Q: The only tryptophan in the chi subunit of DNA polymerase III from Rhodocyclaceae sits at the site modelled for a 69-residue minibinder.

The target is: MAMPRVDFYHNAPDRLAVAVKLAHKSFANRLALVVIAPEERQAQAFDRQLWSLPPLAFTPHCRAESPLASETPIIIARHLGELPAHLRASLLLNLGQAVPEGYERFERILEIIGQDADERLPGRERVGHYKQAGCTVNFHDLGQQRAN

The starting binder is: MNFGFPLKIRIPSEGYHGKIETLEALEEVIKFLREEKKKLDEEERKYVELVLEFLERLYRKFKEEEERR

In silico complex, binder last:
């Protein structure tokens, strides 16, 4: 089977803010998104910011265990095993430090690497994994994306 | 009947903060957003229209389920 396209957004000054922006863009383009947030604190922070900014955004989202999961364009899960087996969202957004087990079923994977060393090293390991697995890997350097 | 949704709706403008737990609450949020989008610029309005599309579809789904009882 064809392996996913992986887009790495690296040198992110605020990893969470980048994640929220990508989720808004996914929704605006009518693309179903699964967000992997292995840590509960991270999932809660993402949920809070998705509701808070920008004002009146109201981006529809829920947790994978919600009875609304099959109806909701953005789903937050701890791992891909929580999703219905028949669900095939087009995009996966990884907030974790490890490659999500089962990622091969998605068409596209969005990865974010922050500026701290504790994010850079695990991020480099994820890049290596995807390349060895045969994924197409693209890089987007957020350090060169100035406000305009 | 209580339609407990896990979908949170938060409106940071001055009027409404709450969870949508009933069809009545969902209808109220839809009405609110229809009015508030008129105050938004074109890009923001288009985004809210996508949200309304989702919420209205959800409302119809739950109303249909209620009628089957």
């Amino acid at each position: 089977m064809a392996m996913p396209r992986v887009d790495f957004y690296h040198n992110a000054p605020d990893r969470l803010a980048v994640a929220v922006k990508l989720a808004h863009k996914s929704f605006a383009n009518r693309l179903a998104l699964v967000v992997i947030a292995p840590e509960e604190r991270q999932a809660q922070a993402f949920d809070r910011q998705l509701w808070s900014l920008p004002p009146l955004a109201f981006t529809p989202h829920c947790r994978a265990e919600s009875p609304l999961a099959s109806e909701t364009p953005i789903i937050i899960a701890r791992h891909l095993g929580e999703l219905p087996a028949h669900l095939r969202a087009s995009l996966l957004l990884n907030l974790g430090q490890a490659v999500p087990e089962g990622y091969e079923r998605f068409e596209r994977i969005l990865e974010i690497i922050g500026q701290d060393a504790d994010e850079r090293l695990p991020g480099r390991e994820r890049v290596g994994h995807y390349k060895q697995a045969g994924c197409t890997v693209n890089f987007h350097d957020l350090g060169q994306q100035r406000a305009n | 009947m209580n339609f407990g949704f896990p979908l949170k709706i938060r409106i940071p403008s001055e009027g409404y903060h709450g969870k949508i737990e009933t069809l009545e609450a969902l209808e109220e949020v839809i009405k609110f957003l229809r009015e508030e989008k008129k105050k938004l610029d074109e890009e923001e309005r288009k985004y809210v229209e996508l949200v309304l599309e989702f919420l209205e579809r959800l409302y119809r789904k739950f109303k249909e389920e209620e009628e089957r009882r």

How do they meet?

A: The binder's first strand lies against target W51 and F58, while its second helix runs past target F27, P60 and E71. All structures and outcomes here are computed rather than measured, with each effect reflecting how a structure prediction rates the interface.

Q: The first step is Y47H, in the second helix. The tyrosine touches target H24, F27, A28 and A57 and hydrogen-bonds to T59. What happens?

A: Predicted affinity decreases, so the start remains the running best. No reliable pose emerges, leaving the cause unclear.

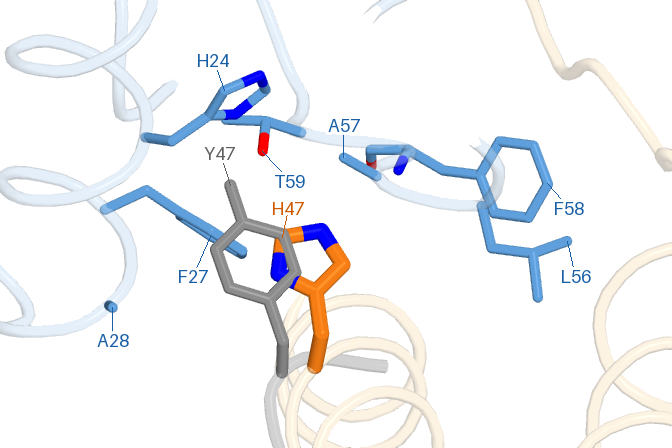
Y47H, with the old side chain gray, the new one orange, and target residues including H24, F27 and T59 blue. Here and below, any dashes link polar atoms that lie close in one sampled model; the text follows the consensus of the predictions, so the two can differ.

Q: What about R10K with I11E, in the first strand? Both original residues graze target F58, and the arginine also brushes W51 and S52.

A: Predicted affinity is about level, and neither change is kept. Neither new side chain holds a contact, and the old ones probably contribute little here.

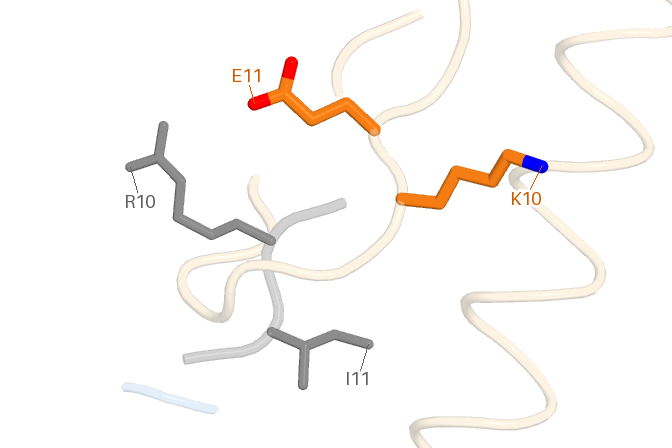
R10K and I11E, with the old binder overlaid on the new pose and no target residue near enough to draw.

Q: Next come K8E and V51L. The strand's lysine rests on target W51, and the second helix's valine on target F27 and F58.

A: The pair underperforms in silico and cannot be placed confidently. Either the reversed charge or the bulkier leucine could be responsible.

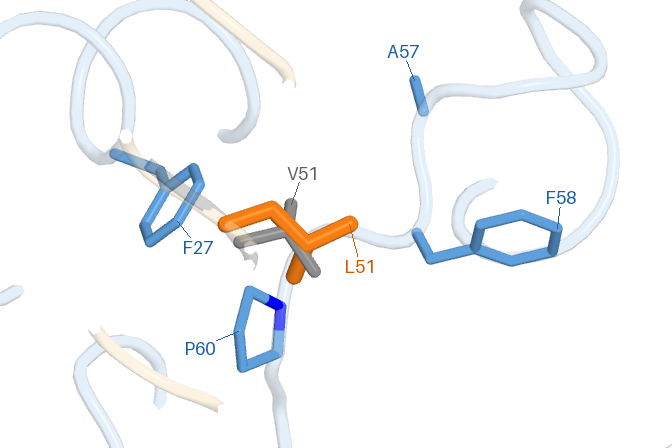
V51L beside target F27, A57, F58 and P60.

Q: And I11E alone, replacing the isoleucine that grazes target F58?

A: It roughly matches the running best and is not kept. The pose shifts and the glutamate finds no steady partner, again suggesting a peripheral position.

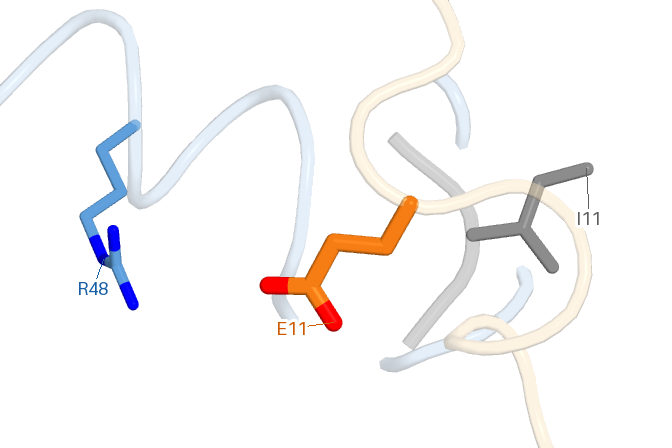
I11E near target R48, with the old binder overlaid on the new pose.

Q: How about P6T with L33Y? The loop proline touches target S66 and L68, and the first helix's leucine touches target F58.

A: Predicted affinity increases, making this the running best. Binder T6 has no stable contact, but Y33 keeps target F58, and binder F5 and Y47 gain target P67 and P54 respectively. A freer loop or an aromatic pairing may help, though this step cannot separate them.

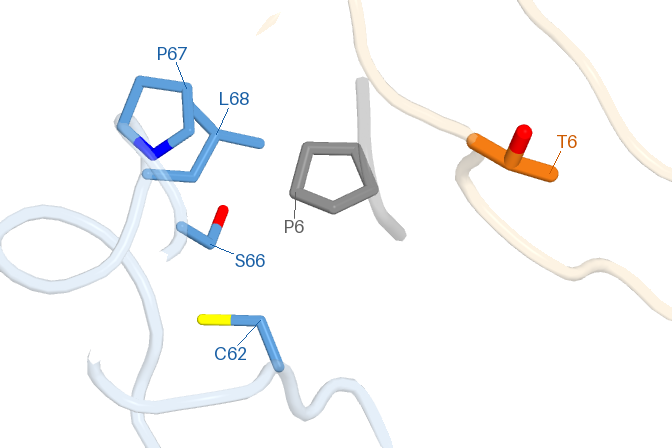
P6T beside target C62, S66, P67 and L68.

Q: Then E44K and F62V, in the second helix? The glutamate skims target L56, and the phenylalanine lies against target L68.

A: Predicted affinity decreases sharply. There is no trustworthy pose, so blaming the charge reversal or the lost ring is conjecture.

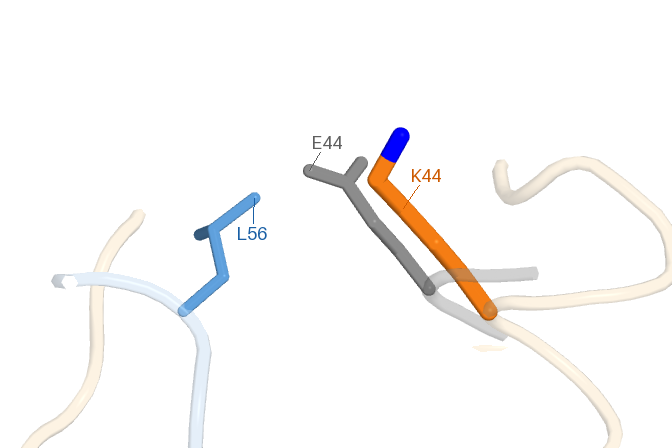
E44K beside target L56.

Q: What of H17N with Y47T? The second strand's histidine touches target W51, while the tyrosine sits among target H24, F27, A28, P54 and A57 and bonds to T59.

A: This underperforms heavily in silico, with no dependable pose. Both positions lose rings, and the smaller side chains may fall short of the target.

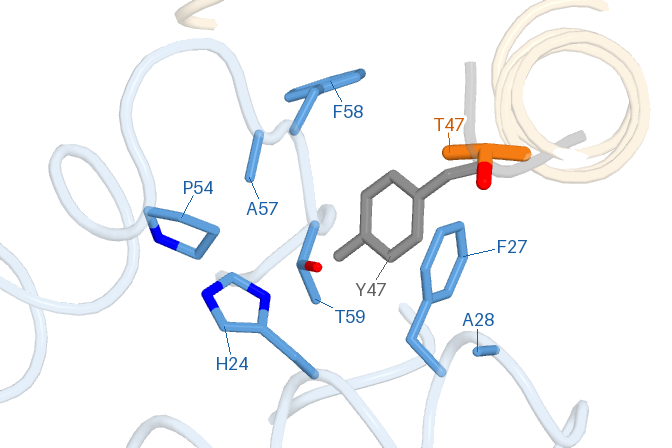
Y47T amid target residues including H24, F27, P54 and T59.

Q: Now Y47H on the binder carrying T6 and Y33, replacing that same tyrosine between target F27, P54 and T59?

A: It outperforms the running best in silico and takes its place. The histidine hydrogen-bonds to target H24, T59 and the F58 backbone while touching F27 and P54. A compact ring that donates and accepts hydrogen bonds plausibly suits this partly polar spot. Since the same change underperforms in the starting binder, its benefit appears to depend on T6, Y33 or both.

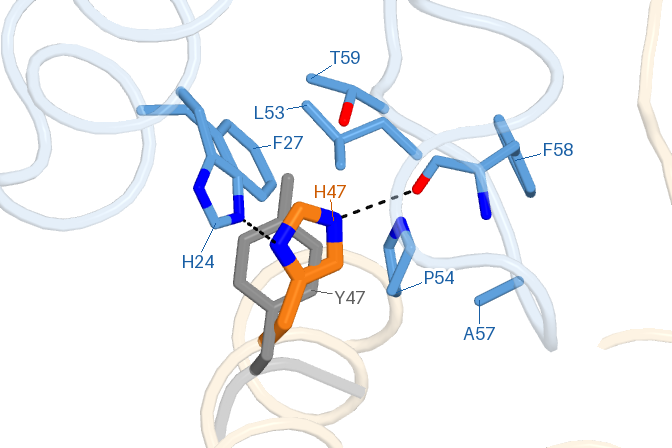
Y47H amid target residues including H24, F27, F58 and T59.

Q: What do M1S and F3E do? Neither original loop residue holds on to the target.

A: Predicted affinity decreases. The replacements make no lasting contact either, but nearby binder F5 loses target P67, hinting at an indirect effect.

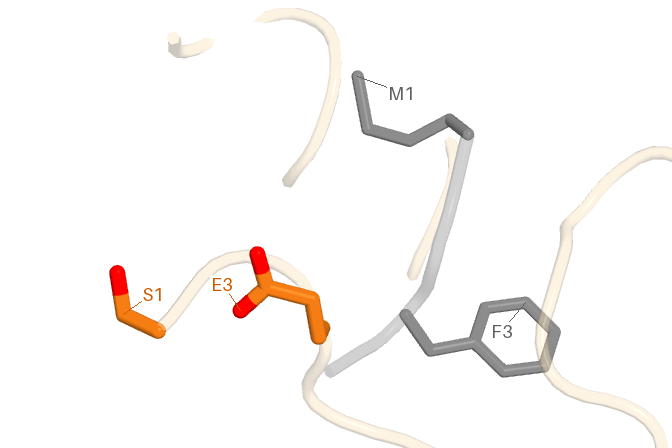
M1S and F3E, with the old binder overlaid on the new pose and no target residue in range.

Q: And F3E with T22A, another loop position without a steady target contact?

A: The decrease in predicted affinity is large. Both positions stay unengaged, while binder R10 loses target W51 and F58. Direct contacts do not explain this, although both steps containing F3E underperform.

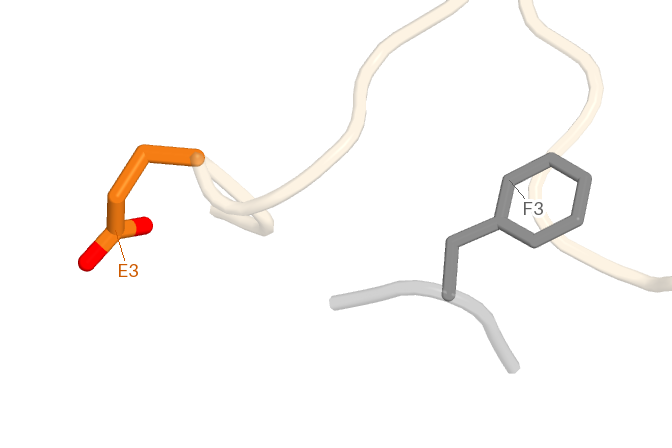
F3E, with the old binder overlaid on the new pose and no target residue nearby.

Q: Next are L50V and E53S, in the second helix. The leucine touches target F27, A28 and R30, and the glutamate forms a salt bridge with that arginine.

A: They underperform by a wide margin in silico. Valine loses target A28, and serine offers R30 only a hydrogen bond. Shorter reach and lost charge pairing may both matter.

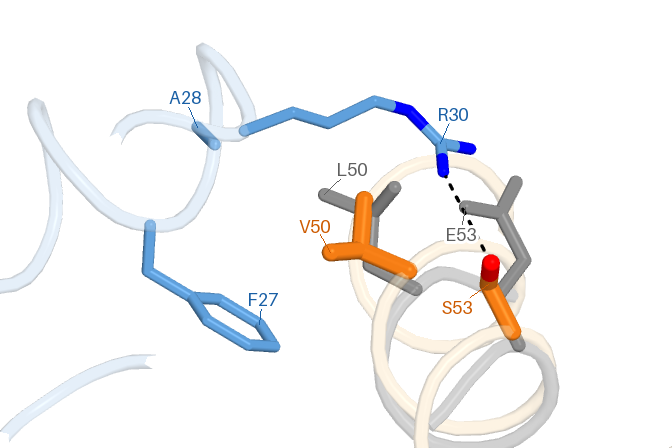
L50V and E53S beside target F27, A28 and R30.

Q: What about K8P, where the lysine lies on target W51?

A: Predicted affinity decreases. Proline still touches the tryptophan, but binder R10 loses target F58 and binder H47 loses its bond to target T59. Lacking a backbone NH, proline may distort the strand.

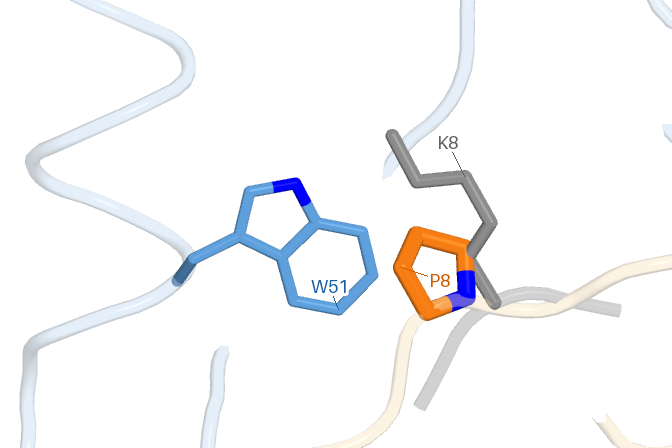
K8P beside target W51.

Q: And E44K with F62M? The glutamate now touches target P54, and the phenylalanine target L68.

A: This design greatly underperforms in silico. Lysine meets target L56 instead, and methionine holds no contact. Losing the ring against target L68 is a plausible cost, but the charge reversal could be too.

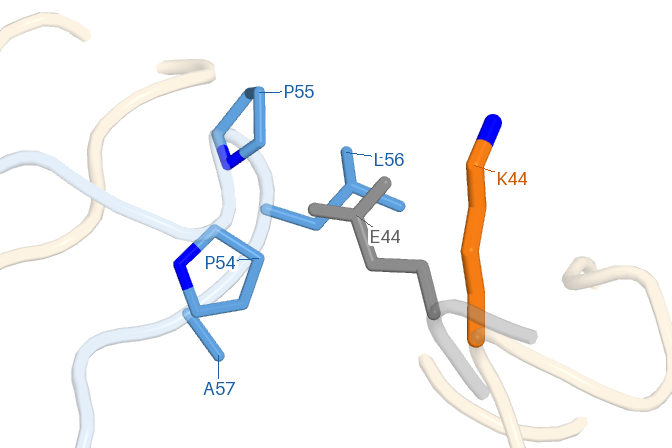
E44K beside target P54, P55, L56 and A57.

Q: How do P12V and H17T fare? The loop proline meets target P55, L56 and A57, and the histidine meets target W51.

A: They decrease predicted affinity. Valine keeps target P55 and L56 but misses A57, and threonine lets go of W51, so probably less nonpolar surface is covered.

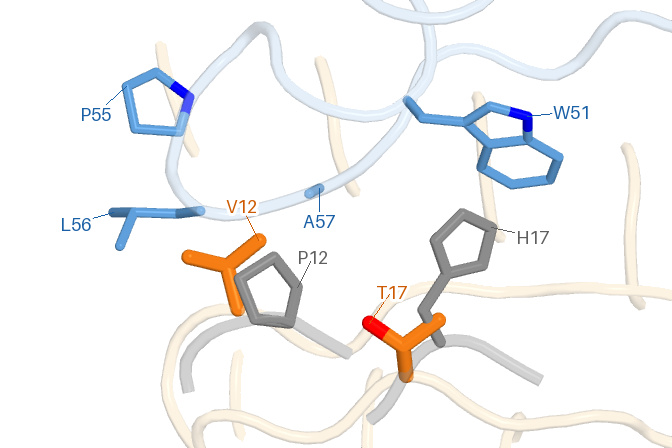
P12V and H17T with target W51, P55, L56 and A57.

Q: Suppose the changes are K8W and E44F, at the positions touching target W51 and P54?

A: The result underperforms in silico. Both rings keep those partners, but binder H47 loses its hydrogen bond to target T59, perhaps because added bulk nudges the helix.

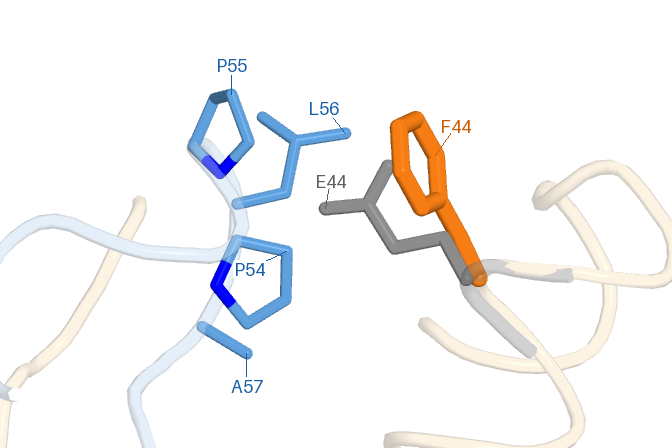
E44F beside target P54, P55, L56 and A57.

Q: And K8I with E44L, at those same contacts with target W51 and P54?

A: Predicted affinity again decreases. Both contacts persist and leucine adds target L56, but binder L40 loses that residue and binder H47 loses its bond to target H24. Extra hydrophobicity apparently does not make up the difference.

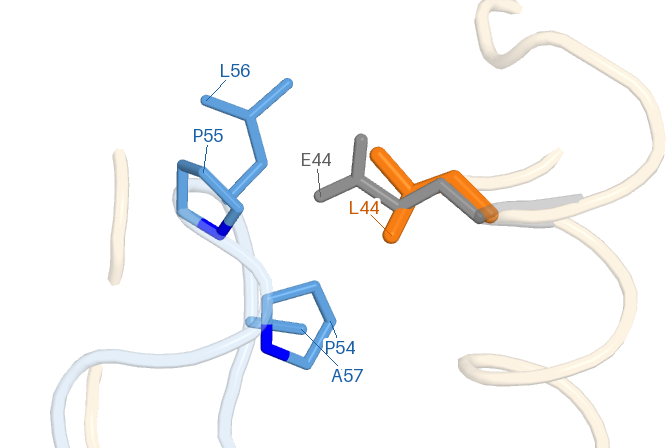
E44L beside target P54, P55, L56 and A57.

Q: What about E44F with L50W? The glutamate touches target P54, and the leucine target F27, A28 and R30.

A: Predicted affinity decreases steeply. The new rings retain those contacts, yet binder R10 and H17 both come off target W51. Oversized side chains may tilt the binder.

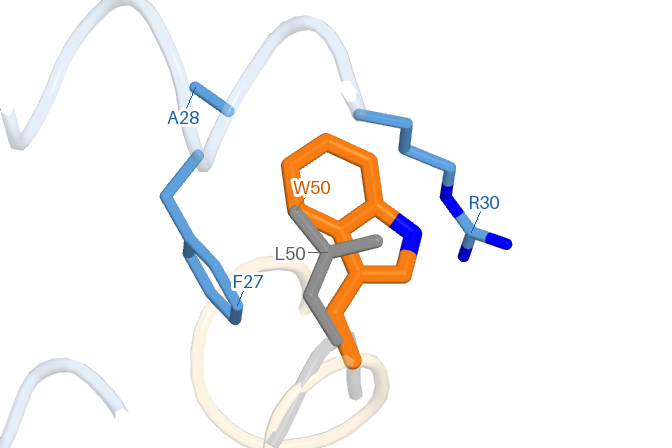
L50W beside target F27, A28 and R30.

Q: Then T6S with Y33M? The threonine has no steady partner, while the tyrosine lies against target A57 and F58.

A: The pair underperforms in silico. Neither replacement engages the target, which suggests the tyrosine ring is useful, though it is not changed alone.

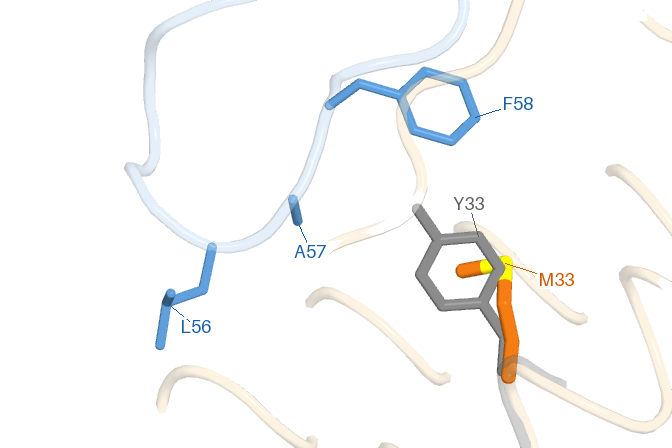
Y33M beside target L56, A57 and F58.

Q: And S13I, at a loop serine with no lasting target contact?

A: Predicted affinity decreases. Isoleucine gains no partner, while binder R10, H17 and L40 lose target F58, W51 and L56 respectively. The contacts do not reveal why.

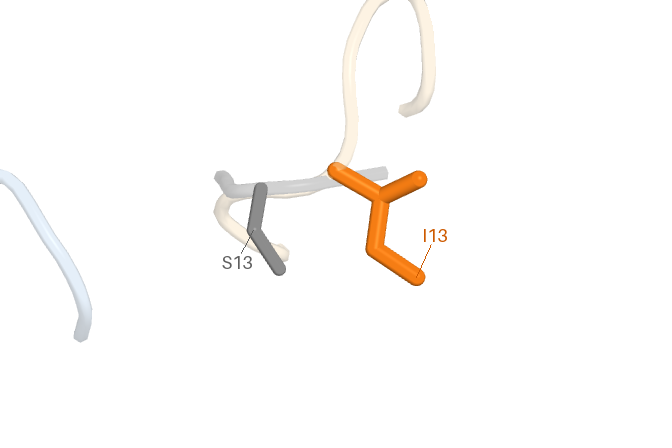
S13I, with no target residue close enough to draw.

Q: Which design is best overall?

A: The one carrying P6T, L33Y and Y47H far outperforms the start in silico, with moderate confidence in its predicted interface.

Its sequence is: MNFGFTLKIRIPSEGYHGKIETLEALEEVIKFYREEKKKLDEEERKHVELVLEFLERLYRKFKEEEERR

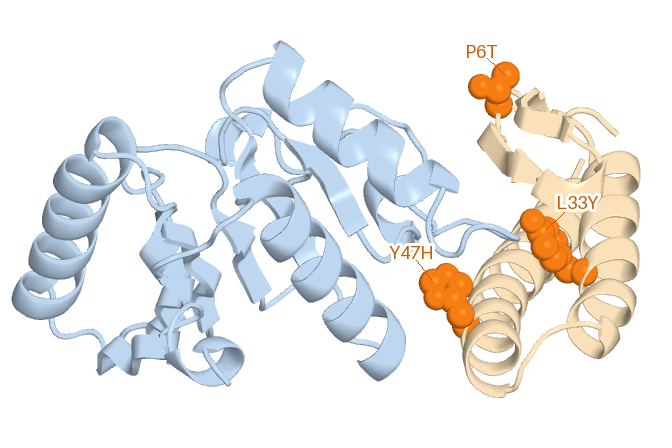
The whole final complex, with the target pale blue, the binder pale orange, and the P6T, L33Y and Y47H side chains as orange spheres.

Q: So what does this target want from a binder?

A: The predictions favor close coverage of its nonpolar patch. Binder K8, R10 and H17 cover target W51; binder I9, Y33 and V51 meet target F58; and binder P12 fits the target's P55 to A57 loop. Aromatic binder F54 and F62 lie against target P60 and L68 respectively, and a medium-sized leucine suits binder position 50.

They also favor matched polar partners: histidine at binder position 47 for target H24 and T59, when T6 and Y33 are present; an acid at binder position 53 for target R30; and basic binder R57 and K61 for target E71.

They disfavor proline at binder position 8, along with combinations that replace binder F3, E44 or F62, shorten the side chains facing target R30, or add hydrophobic bulk where contact already exists. Most of those changes come in pairs, so their individual costs remain uncertain.